Side-chain replacements in an antibody Fv designed against a MarR family regulator

The target was a MarR family winged helix-turn-helix transcriptional regulator from Bacillus thuringiensis, or possibly one domain of it.

Target sequence: MDRSGYLLLKLLAAEGPLSIRVIAEIFHLNMSTVSRQVRTLESGGLVNRKSEEFDARVRIISMTDDGKNKLESSRKYRWESYMEVLVDWSENEKNIFESLLTRLNRAIEKRRKLQ

The site ran from the end of a helix (R39 to G44), through a short loop (G45, L46), into strands bearing V47 to S51 and R59. It also took in the loop residues A56 and R57, the helical D66, and M1 and D2 at the N-terminus. The binder was an Fv with heavy (HC) and light (LC) variable domains.

Starting design: VH: QVQLVQSGAEVKKPGSSVKVSCKASGYKITDYDIHWVRQAPGQGLEWIGYIDPEDGGTEYNQKFKDKATITADESTNTAYMELSSLRSEDTAVYYCARIAKGLAYWGQGTLVTVSS VL: DIQMTQSPSTLSASVGDRVTITCSASSSVDFLHWYQQKPGKAPKLLIYTASKLQSGVPARFSGSGSGTEFTLTISSLQPDDFATYYCHQSDNTPLTFGQGTKVEVK

The two are predicted to dock like this:
């Protein structure tokens, strides 16, 4: 899964269902760009579009079970790729690295939301 | 049950136009994009474009942007594709299809024959 | 544009054979789908997103692959499986199909 699709699924995992407008605001992208990304993910069955309860013209993007599974396997694959590079490290060192990398990624994401 | 039903076969002369309909049932057409795909006799599948029936937004394969016009009518739950300035090479079966988890639902196809 | 190339173009097989069809993409794709088409009928979705089996499709069909190389496998060919098969990418517009693979009786 490419980086933009991964980031969109990650956002939906963290924030729950969102409109295209809110996604575009968070990513600092125009709505047409986000709309294309959503369509691509929908074509693979990873997200759904559905009407907002209070305004049917507002469509809300939510992650499907397939999307959740794809997000988790993408995280695992990235971790396993790191582990191949770190083959000479101890299990304790690998555990610490995983924890620190998770913390770093959360911090980077938090900084992006504040800007 | 989701179903896409297309209008019947058409025989047209070069230079004319044709409008193919695709009526959706079992769901509201505004919930999903509708795609159009063609298949010339003995040939493979070729993507034409799509419409988002909610806002009328479209995107076309560059090859067809001056040939095809895709529209939708929410009140009749129907999508349309108009082909203009028909030529013999436009002879094909034209399909509508709904996208989510690939193209899971297809219309039965509409044969458009262009002959002098 | 992402070009999809299928191999082989035609395949002769017998009932009970294991059939393998490949699809190569000109650049990496995430969303690769497989369709079956019989003469005079619309395509039928078999596999979506490389490996997910569509509802109602027999378990003898499976898909695998990632990146630029994908495979459709029929574990034990049945009489109903003689048809043309297409791969399709939905990562980028224009959406593109492979040229098709005809599976015919030996």
């Amino acid at each position: 899964m490419d980086r933009s699709g991964y980031l969109l699924l990650k956002l939906l995992a963290a924030e729950g269902p969102l409109s295209i407008r809110v996604i575009a605001e968070i990513f600092h992208l125009n709505m047409s760009t986000v709309s294309r990304q959503v369509r691509t993910l929908e074509s693979g069955g990873l997200v759904n579009r559905k009407s907002e309860e209070f305004d049917a013209r507002v469509r809300i993007i939510s992650m499907t079970d397939d999307g959740k599974n794809k997000l988790e396997s993408s995280r695992k694959y990235r971790w396993e790729s790191y582990m191949e590079v770190l083959v000479d490290w101890s299990e304790n060192e690998k555990n610490i690295f995983e924890s620190l990398l998770t913390r770093l990624n959360r911090a980077i994401e938090k900084r992006r939301k504040l800007q | 049950q989701v179903q896409l039903v297309q209008s019947g076969a058409e025989v047209k002369k070069p230079g004319s136009s044709v409008k193919v309909s695709c009526k959706a049932s079992g769901y509201k057409i505004t919930d999903y994009d509708i795609h159009w795909v063609r298949q010339a006799p003995g040939q493979g599948l070729e993507w034409i474009g799509y419409i988002d029936p909610e806002d009328g937004g479209t995107e076309y394969n560059q090859k067809f942007k001056d040939k095809a016009t895709i529209t939708a009518d929410e009140s009749t739950n129907t999508a349309y594709m108009e082909l203009s300035s028909l030529r013999s090479e436009d002879t094909a079966v034209y399909y509508c299809a709904r996208i989510a988890k690939g193209l899971a639902y297809w219309g039965q196809g509409t044969l458009v024959t262009v002959s002098s | 544009d992402i070009q999809m190339t299928q191999s082989p173009s035609t395949l002769s097989a017998s009932v009970g054979d294991r059939v393998t069809i490949t699809c190569s993409a000109s650049s990496s794709v995430d969303f690769l789908h497989w369709y079956q088409q019989k003469p005079g009928k619309a395509p039928k979705l078999l596999i979506y997103t490389a490996s997910k089996l569509q509802s109602g499709v027999p378990a003898r069909f499976s898909g695998s692959g990632s990146g630029t190389e994908f495979t459709l496998t029929i574990s034990s060919l049945q009489p109903d499986d003689f048809a043309t098969y297409y791969c399709h990418q939905s990562d980028n517009t224009p959406l593109t199909f492979g040229q098709g693979t005809k599976v015919e009786v030996k």

Numbering is sequential along each chain. Binder residues are marked HC or LC, and unmarked residues belong to the target. Every structure and binding effect described here was predicted by computation, not measured. Each candidate was made from, and compared with, the running best, initially the starting design.

(1) HC D33->S had a negative predicted effect and was not kept. In CDR-H1, the aspartate had formed salt bridges with R39 and R49, despite lying near the like-charged E42. Serine only packed against R39. HC D52 also lost its bridges to R49 and R59, although HC D31 gained one to R59. Pairing with the arginines was apparently worth more than relief from E42.

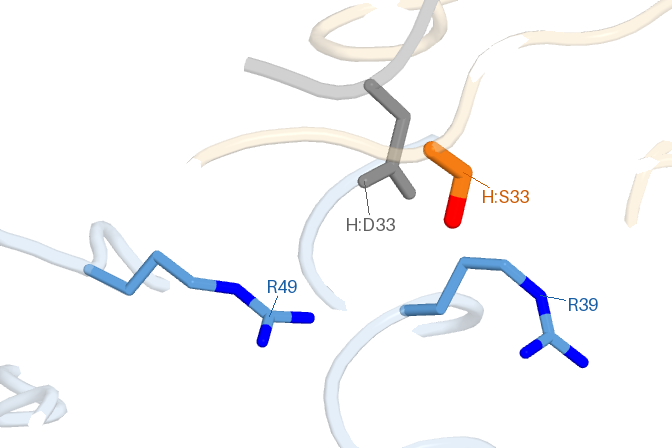
HC D33->S beside R39 and R49, with the old side chain in gray, the new one in orange and target residues in blue. Only one of the repeated predictions is pictured each time, with dashes for its possible hydrogen bonds; the discussion ignores those that don't recur across predictions.

(2) HC D31->E/I99->L was predicted to be advantageous and became the running best. HC 31, in CDR-H1, only grazed R49 with either acid. In CDR-H3, leucine rested on S43 as isoleucine had, and the adjacent HC A100 now packed against E42. Moving the side-chain branch away from the backbone may have helped the loop settle, but neither replacement was tested alone.

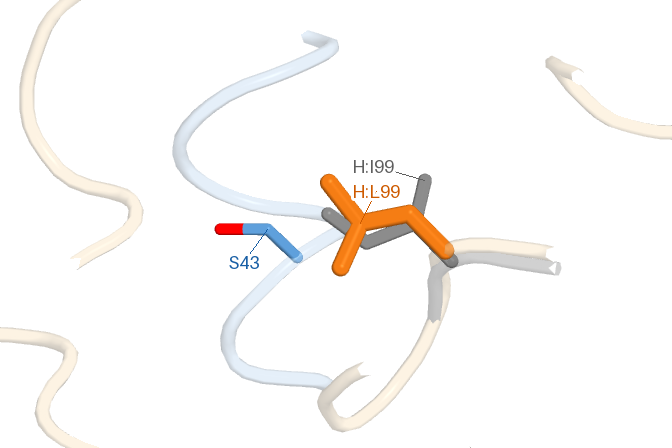
HC I99->L next to S43.

(3) For HC T30->N/LC D91->S, the predicted effect was negative, and the pair was dropped. HC 30, in CDR-H1, kept its backbone hydrogen bond to R59. In CDR-L3, the backbone bond from LC D91 to T40 gave way to marginal contact. That loss was a plausible cause, though the asparagine could also have contributed.

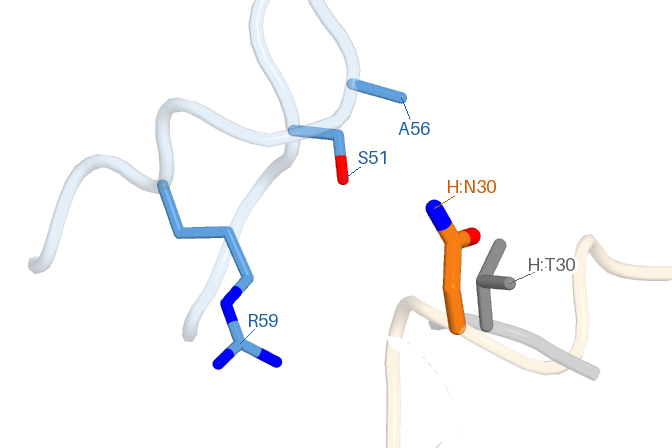
HC T30->N with S51, A56 and R59.

(4) HC G102->T/LC K52->N was predicted to be severely damaging and was discarded. HC 102, in CDR-H3, retained its backbone bond to S43, but HC K101 lost its own to E42 and S43. Threonine permits fewer backbone conformations than glycine and may have distorted the loop. In CDR-L2, asparagine also gave up the lysine's packing and salt bridge with D66. Either change could have explained the result.

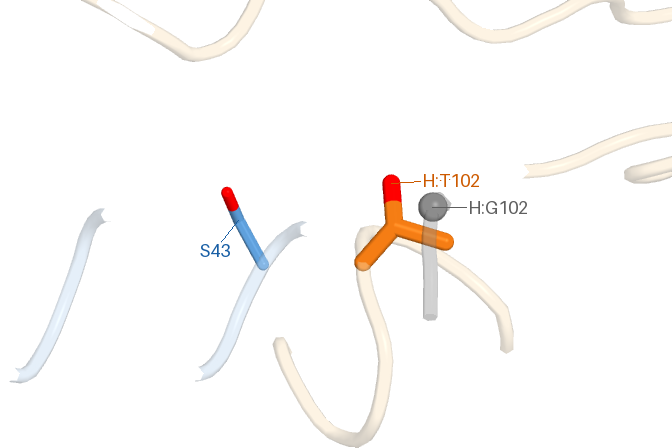
HC G102->T alongside S43.

(5) The predicted effect of HC A100->H/K101->S was positive, and both CDR-H3 replacements were carried forward. Alanine had packed only on E42. Histidine packed on E42 and G45 and hydrogen-bonded to N48 and the backbone of V47, its polar ring appearing well suited to the junction of helix and strand. Serine preserved the lysine's backbone bonds to E42 and S43. The new contacts pointed to histidine, but its share was not isolated.

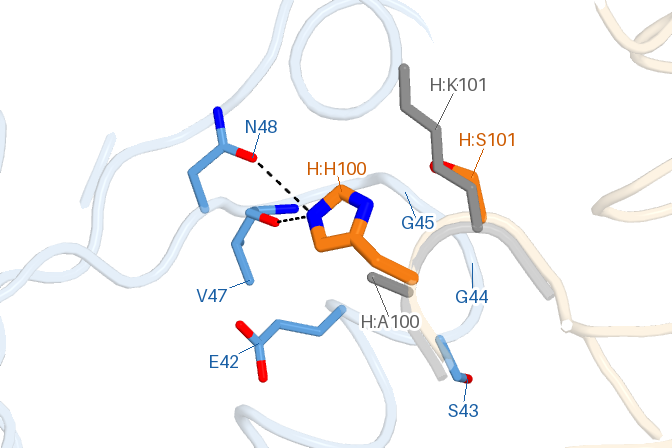
HC A100->H/K101->S with E42, S43, G44, G45, V47 and N48.

(6) HC A104->N was predicted to be tolerated, with no clear gain, so the running best stood. Neither residue at this CDR-H3 position made steady contact with the target, which probably left the added amide without a partner there.

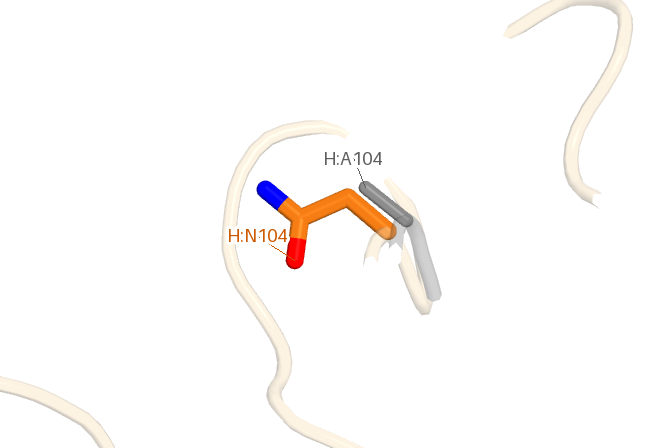
HC A104->N, with no target residue near enough to be drawn.

(7) HC D55->W/LC T49->W had a strongly negative predicted effect and was rejected. In CDR-H2, the aspartate had brushed R59, and tryptophan merely brushed R57 and R59. In CDR-L2, the threonine's hydrogen bond to the G44 backbone was exchanged for packing on L46, D66 and K70, while LC Y48 lost its bond to D66. Added bulk seemed a poor substitute for these polar contacts, although the tryptophans were not tested separately.

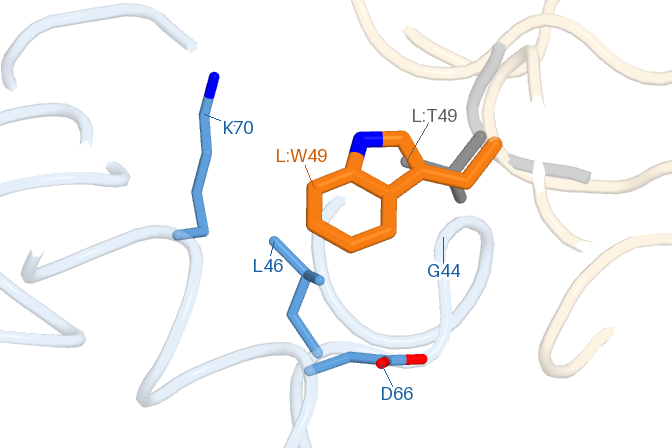
LC T49->W among G44, L46, D66 and K70.

(8) With HC E59->F, the predicted effect was neutral, and the replacement was not adopted. This CDR-H2 position held no steady target contact before or after. Elsewhere, HC E54 gained packing on A56 and HC Y50 lost its hydrogen bond to R39, with no evident net consequence.

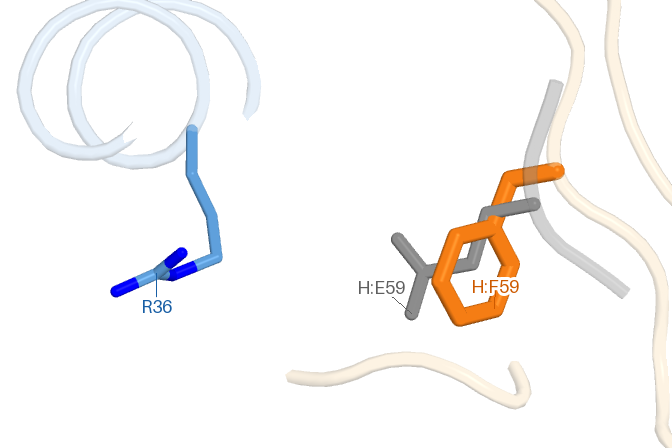
HC E59->F near R36.

(9) HC L99->Y was predicted to be highly damaging and was set aside. Leucine had packed against S43, whereas the tyrosine candidate could not be placed reliably on the target. Since isoleucine and leucine had both fitted, the space between CDR-H3 and the helix was probably too tight for a long aromatic side chain.

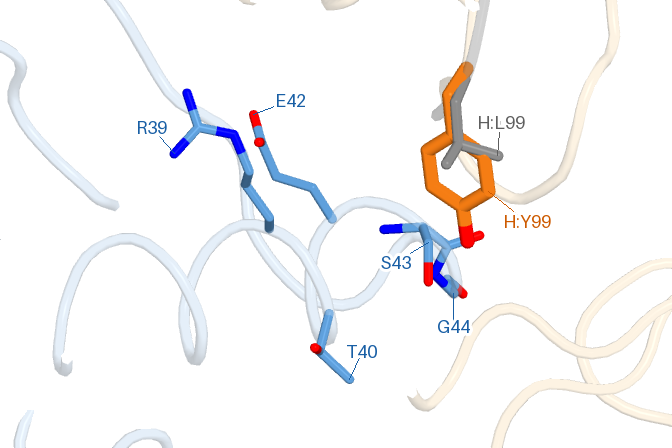
HC L99->Y overlaid on the earlier design's pose, with R39, T40, E42, S43 and G44.

(10) HC I29->F gave a positive predicted effect and entered the running best. Neither side chain steadily touched the target. However, the nearby HC E31 began to pack on K50 and hydrogen-bond to the S51 backbone, while HC Y50 lost its bond to R39. This position commonly faces into the antibody, so phenylalanine may have supported CDR-H1 in a shape that better met the strand.

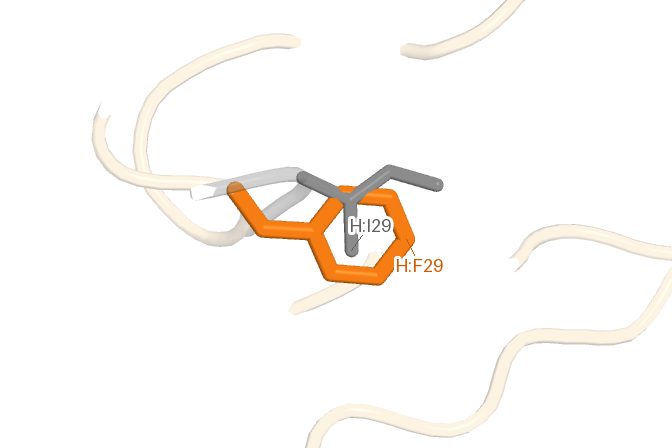
HC I29->F, with no target residue within drawing range.

(11) HC D33->Y/LC F31->M was predicted to be very damaging and was not retained. No dependable complex emerged. Tyrosine removed the charge that had paired with R39 and R49, while methionine displaced a CDR-L1 ring that had lain across T40, L41, G44 and L46. The earlier serine result made HC 33 a likely contributor, without clearing the methionine.

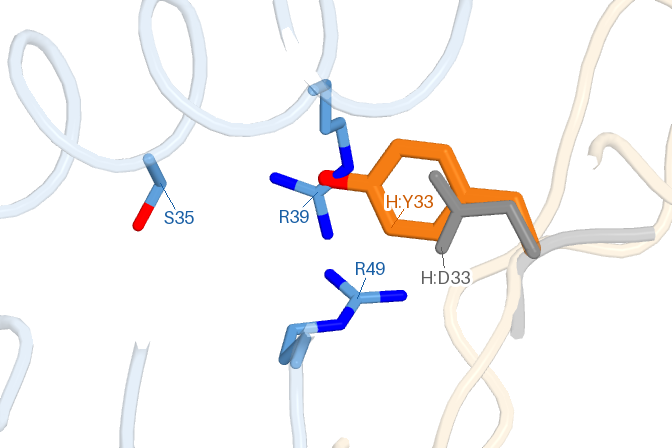
HC D33->Y superimposed on the earlier design's pose, with S35, R39 and R49.

(12) For HC E31->Q/LC F31->E, the predicted effect was sharply negative, and the running best was unchanged. The binding geometry became uncertain, so new contacts could not be assigned. Glutamine could in principle have kept the glutamate's contacts with K50 and S51. Placing a charge against the largely nonpolar patch around L41 and L46 seemed the harsher change, though this remained an inference.

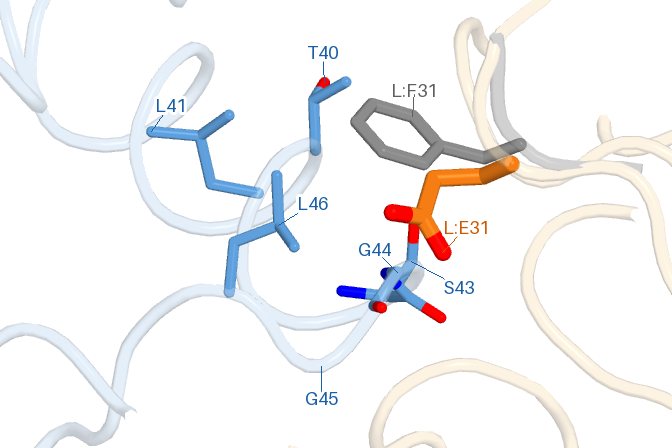
LC F31->E placed in the earlier design's pose, with T40, L41, S43, G44, G45 and L46.

(13) LC F31->I was predicted to be severely damaging and was dropped. Isoleucine still packed on T40 and G44 but no longer reached L41 or L46. HC H100 lost its packing on G45, and LC D30 exchanged its bond to the D2 backbone for a salt bridge with K70. This single replacement suggested that hydrophobicity was insufficient and that the patch needed the reach and flat face of phenylalanine.

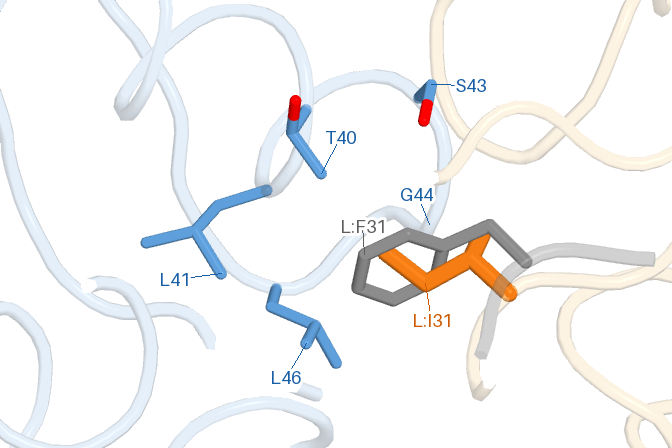
LC F31->I against T40, L41, S43, G44 and L46.

(14) HC L99->Y/LC T49->V had a large negative predicted effect and was abandoned. The model found no trustworthy placement. Valine resembles threonine in shape but lacks a hydroxyl to offer the G44 backbone. Because the tyrosine over S43 had already produced the same result alone, little could be concluded about valine.

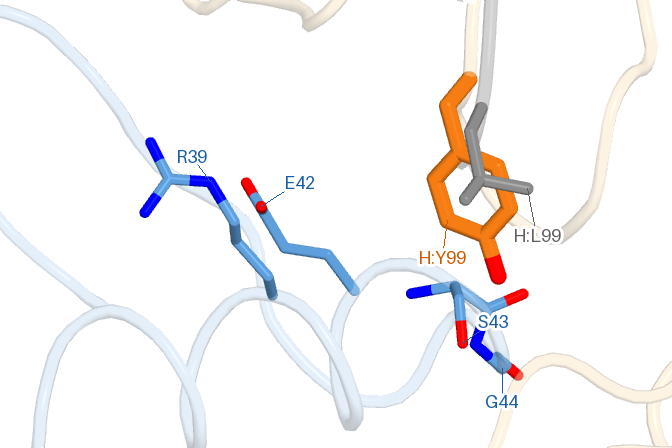
HC L99->Y laid over the earlier design's pose, with R39, E42, S43 and G44.

(15) HC E31->L/S101->H was predicted to be strongly damaging, and neither replacement was kept. Leucine packed on K50 and R59 and made a backbone bond to R49, but lost the glutamate's bond to S51. HC H101 kept the backbone bond to E42, lost that to S43, and took over the packing on G45 from HC H100. HC D52 also lost its bridge to R49. The new packing apparently failed to offset the disturbed polar contacts, with neither replacement singled out.

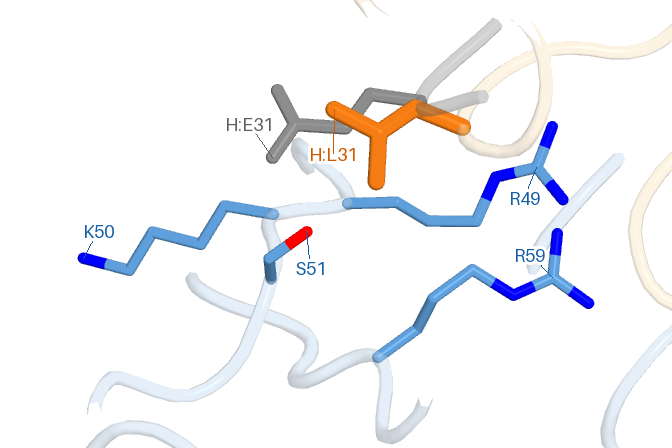
HC E31->L with R49, K50, S51 and R59.

(16) The predicted effect of LC Y48->D was heavily negative, so the tyrosine stayed. This framework residue had hydrogen-bonded to D66, and without it no credible binding arrangement was obtained. Aspartate is much shorter and brings a like charge toward D66, so lost reach, repulsion or both could have been responsible.

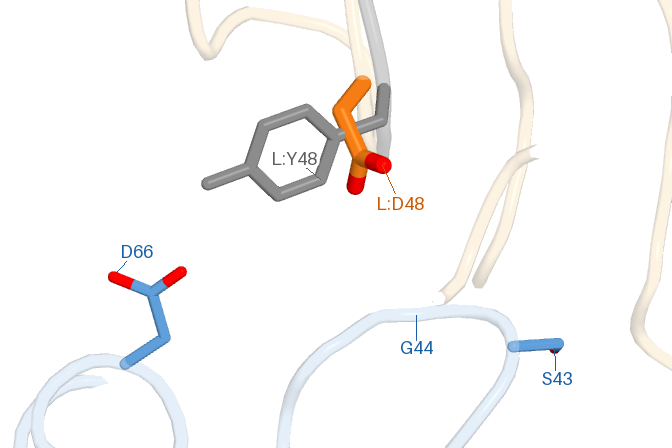
LC Y48->D mapped onto the earlier design's pose, with S43, G44 and D66.

(17) HC S101->H/LC F31->Y was predicted to be highly damaging and was not taken forward. The Fv could not be positioned with confidence. Tyrosine kept the ring but added a hydroxyl, which may have been hard to accommodate near L41 and L46. Histidine may instead have disturbed the backbone pairing with E42 and S43, as candidate 15 had suggested. The two effects could not be separated.

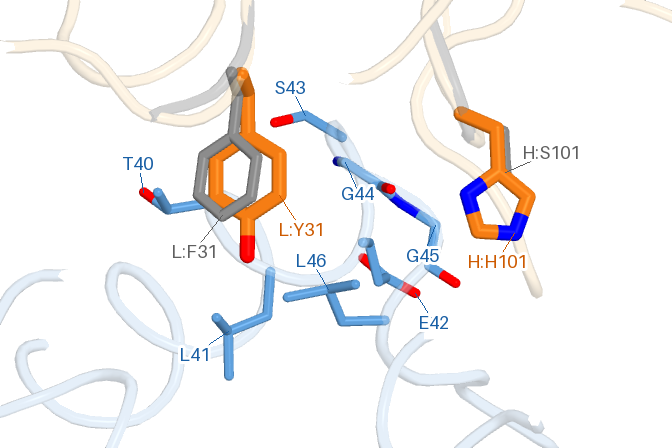
HC S101->H/LC F31->Y overlaid on the earlier design's pose, with T40, L41, E42, S43, G44, G45 and L46.

The best design overall was candidate 10, which carried HC I29->F/D31->E/I99->L/A100->H/K101->S and an unchanged LC. Its interface was modelled with confidence, and its predicted binding was far better than that of the starting design.

Final design: VH: QVQLVQSGAEVKKPGSSVKVSCKASGYKFTEYDIHWVRQAPGQGLEWIGYIDPEDGGTEYNQKFKDKATITADESTNTAYMELSSLRSEDTAVYYCARLHSGLAYWGQGTLVTVSS VL: DIQMTQSPSTLSASVGDRVTITCSASSSVDFLHWYQQKPGKAPKLLIYTASKLQSGVPARFSGSGSGTEFTLTISSLQPDDFATYYCHQSDNTPLTFGQGTKVEVK

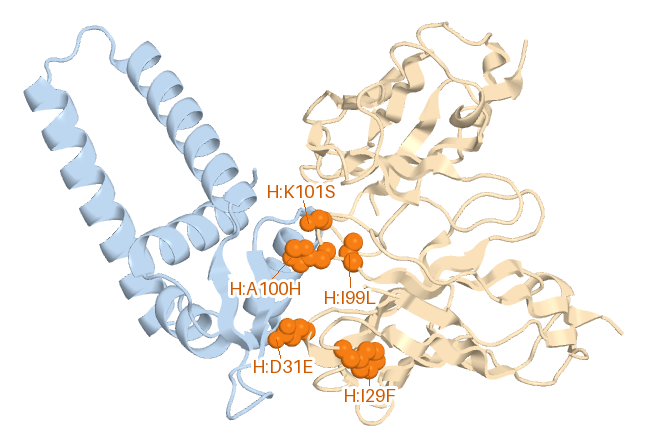
The whole final complex, with the target in pale blue, the binder in pale orange and side chains that differ from the start as orange spheres.

Taken together, the predictions favored an acidic HC surface facing R39, R49 and R59, supplied by HC D33, D52 and D55, although only HC 33 was tested alone. Along the strand, they favored HC E31 reaching K50 and S51, with phenylalanine behind it at HC 29. At the helix end, the preferred CDR-H3 had an aliphatic residue at HC 99, histidine at HC 100 reaching V47 and N48, and the small HC S101 and G102 pairing with the target backbone. On the LC, the clearest preferences were phenylalanine at LC 31, covering T40, L41, G44 and L46, and tyrosine at LC 48, bonding to D66. Paired replacements gave weaker support for retaining LC T49, K52 and D91.

The predictions argued against removing the charge at HC 33, placing tyrosine at HC 99, shortening LC 31 or putting an acid opposite D66, and less certainly against bulk at HC 101, HC 102 or LC 49. HC 59 and HC 104 accepted the replacements tried without predicted benefit. Overall, they favored a binder that paired acids with the arginines, covered the leucine patch with a flat nonpolar ring and kept its hydrogen bonds to the exposed end of the helix.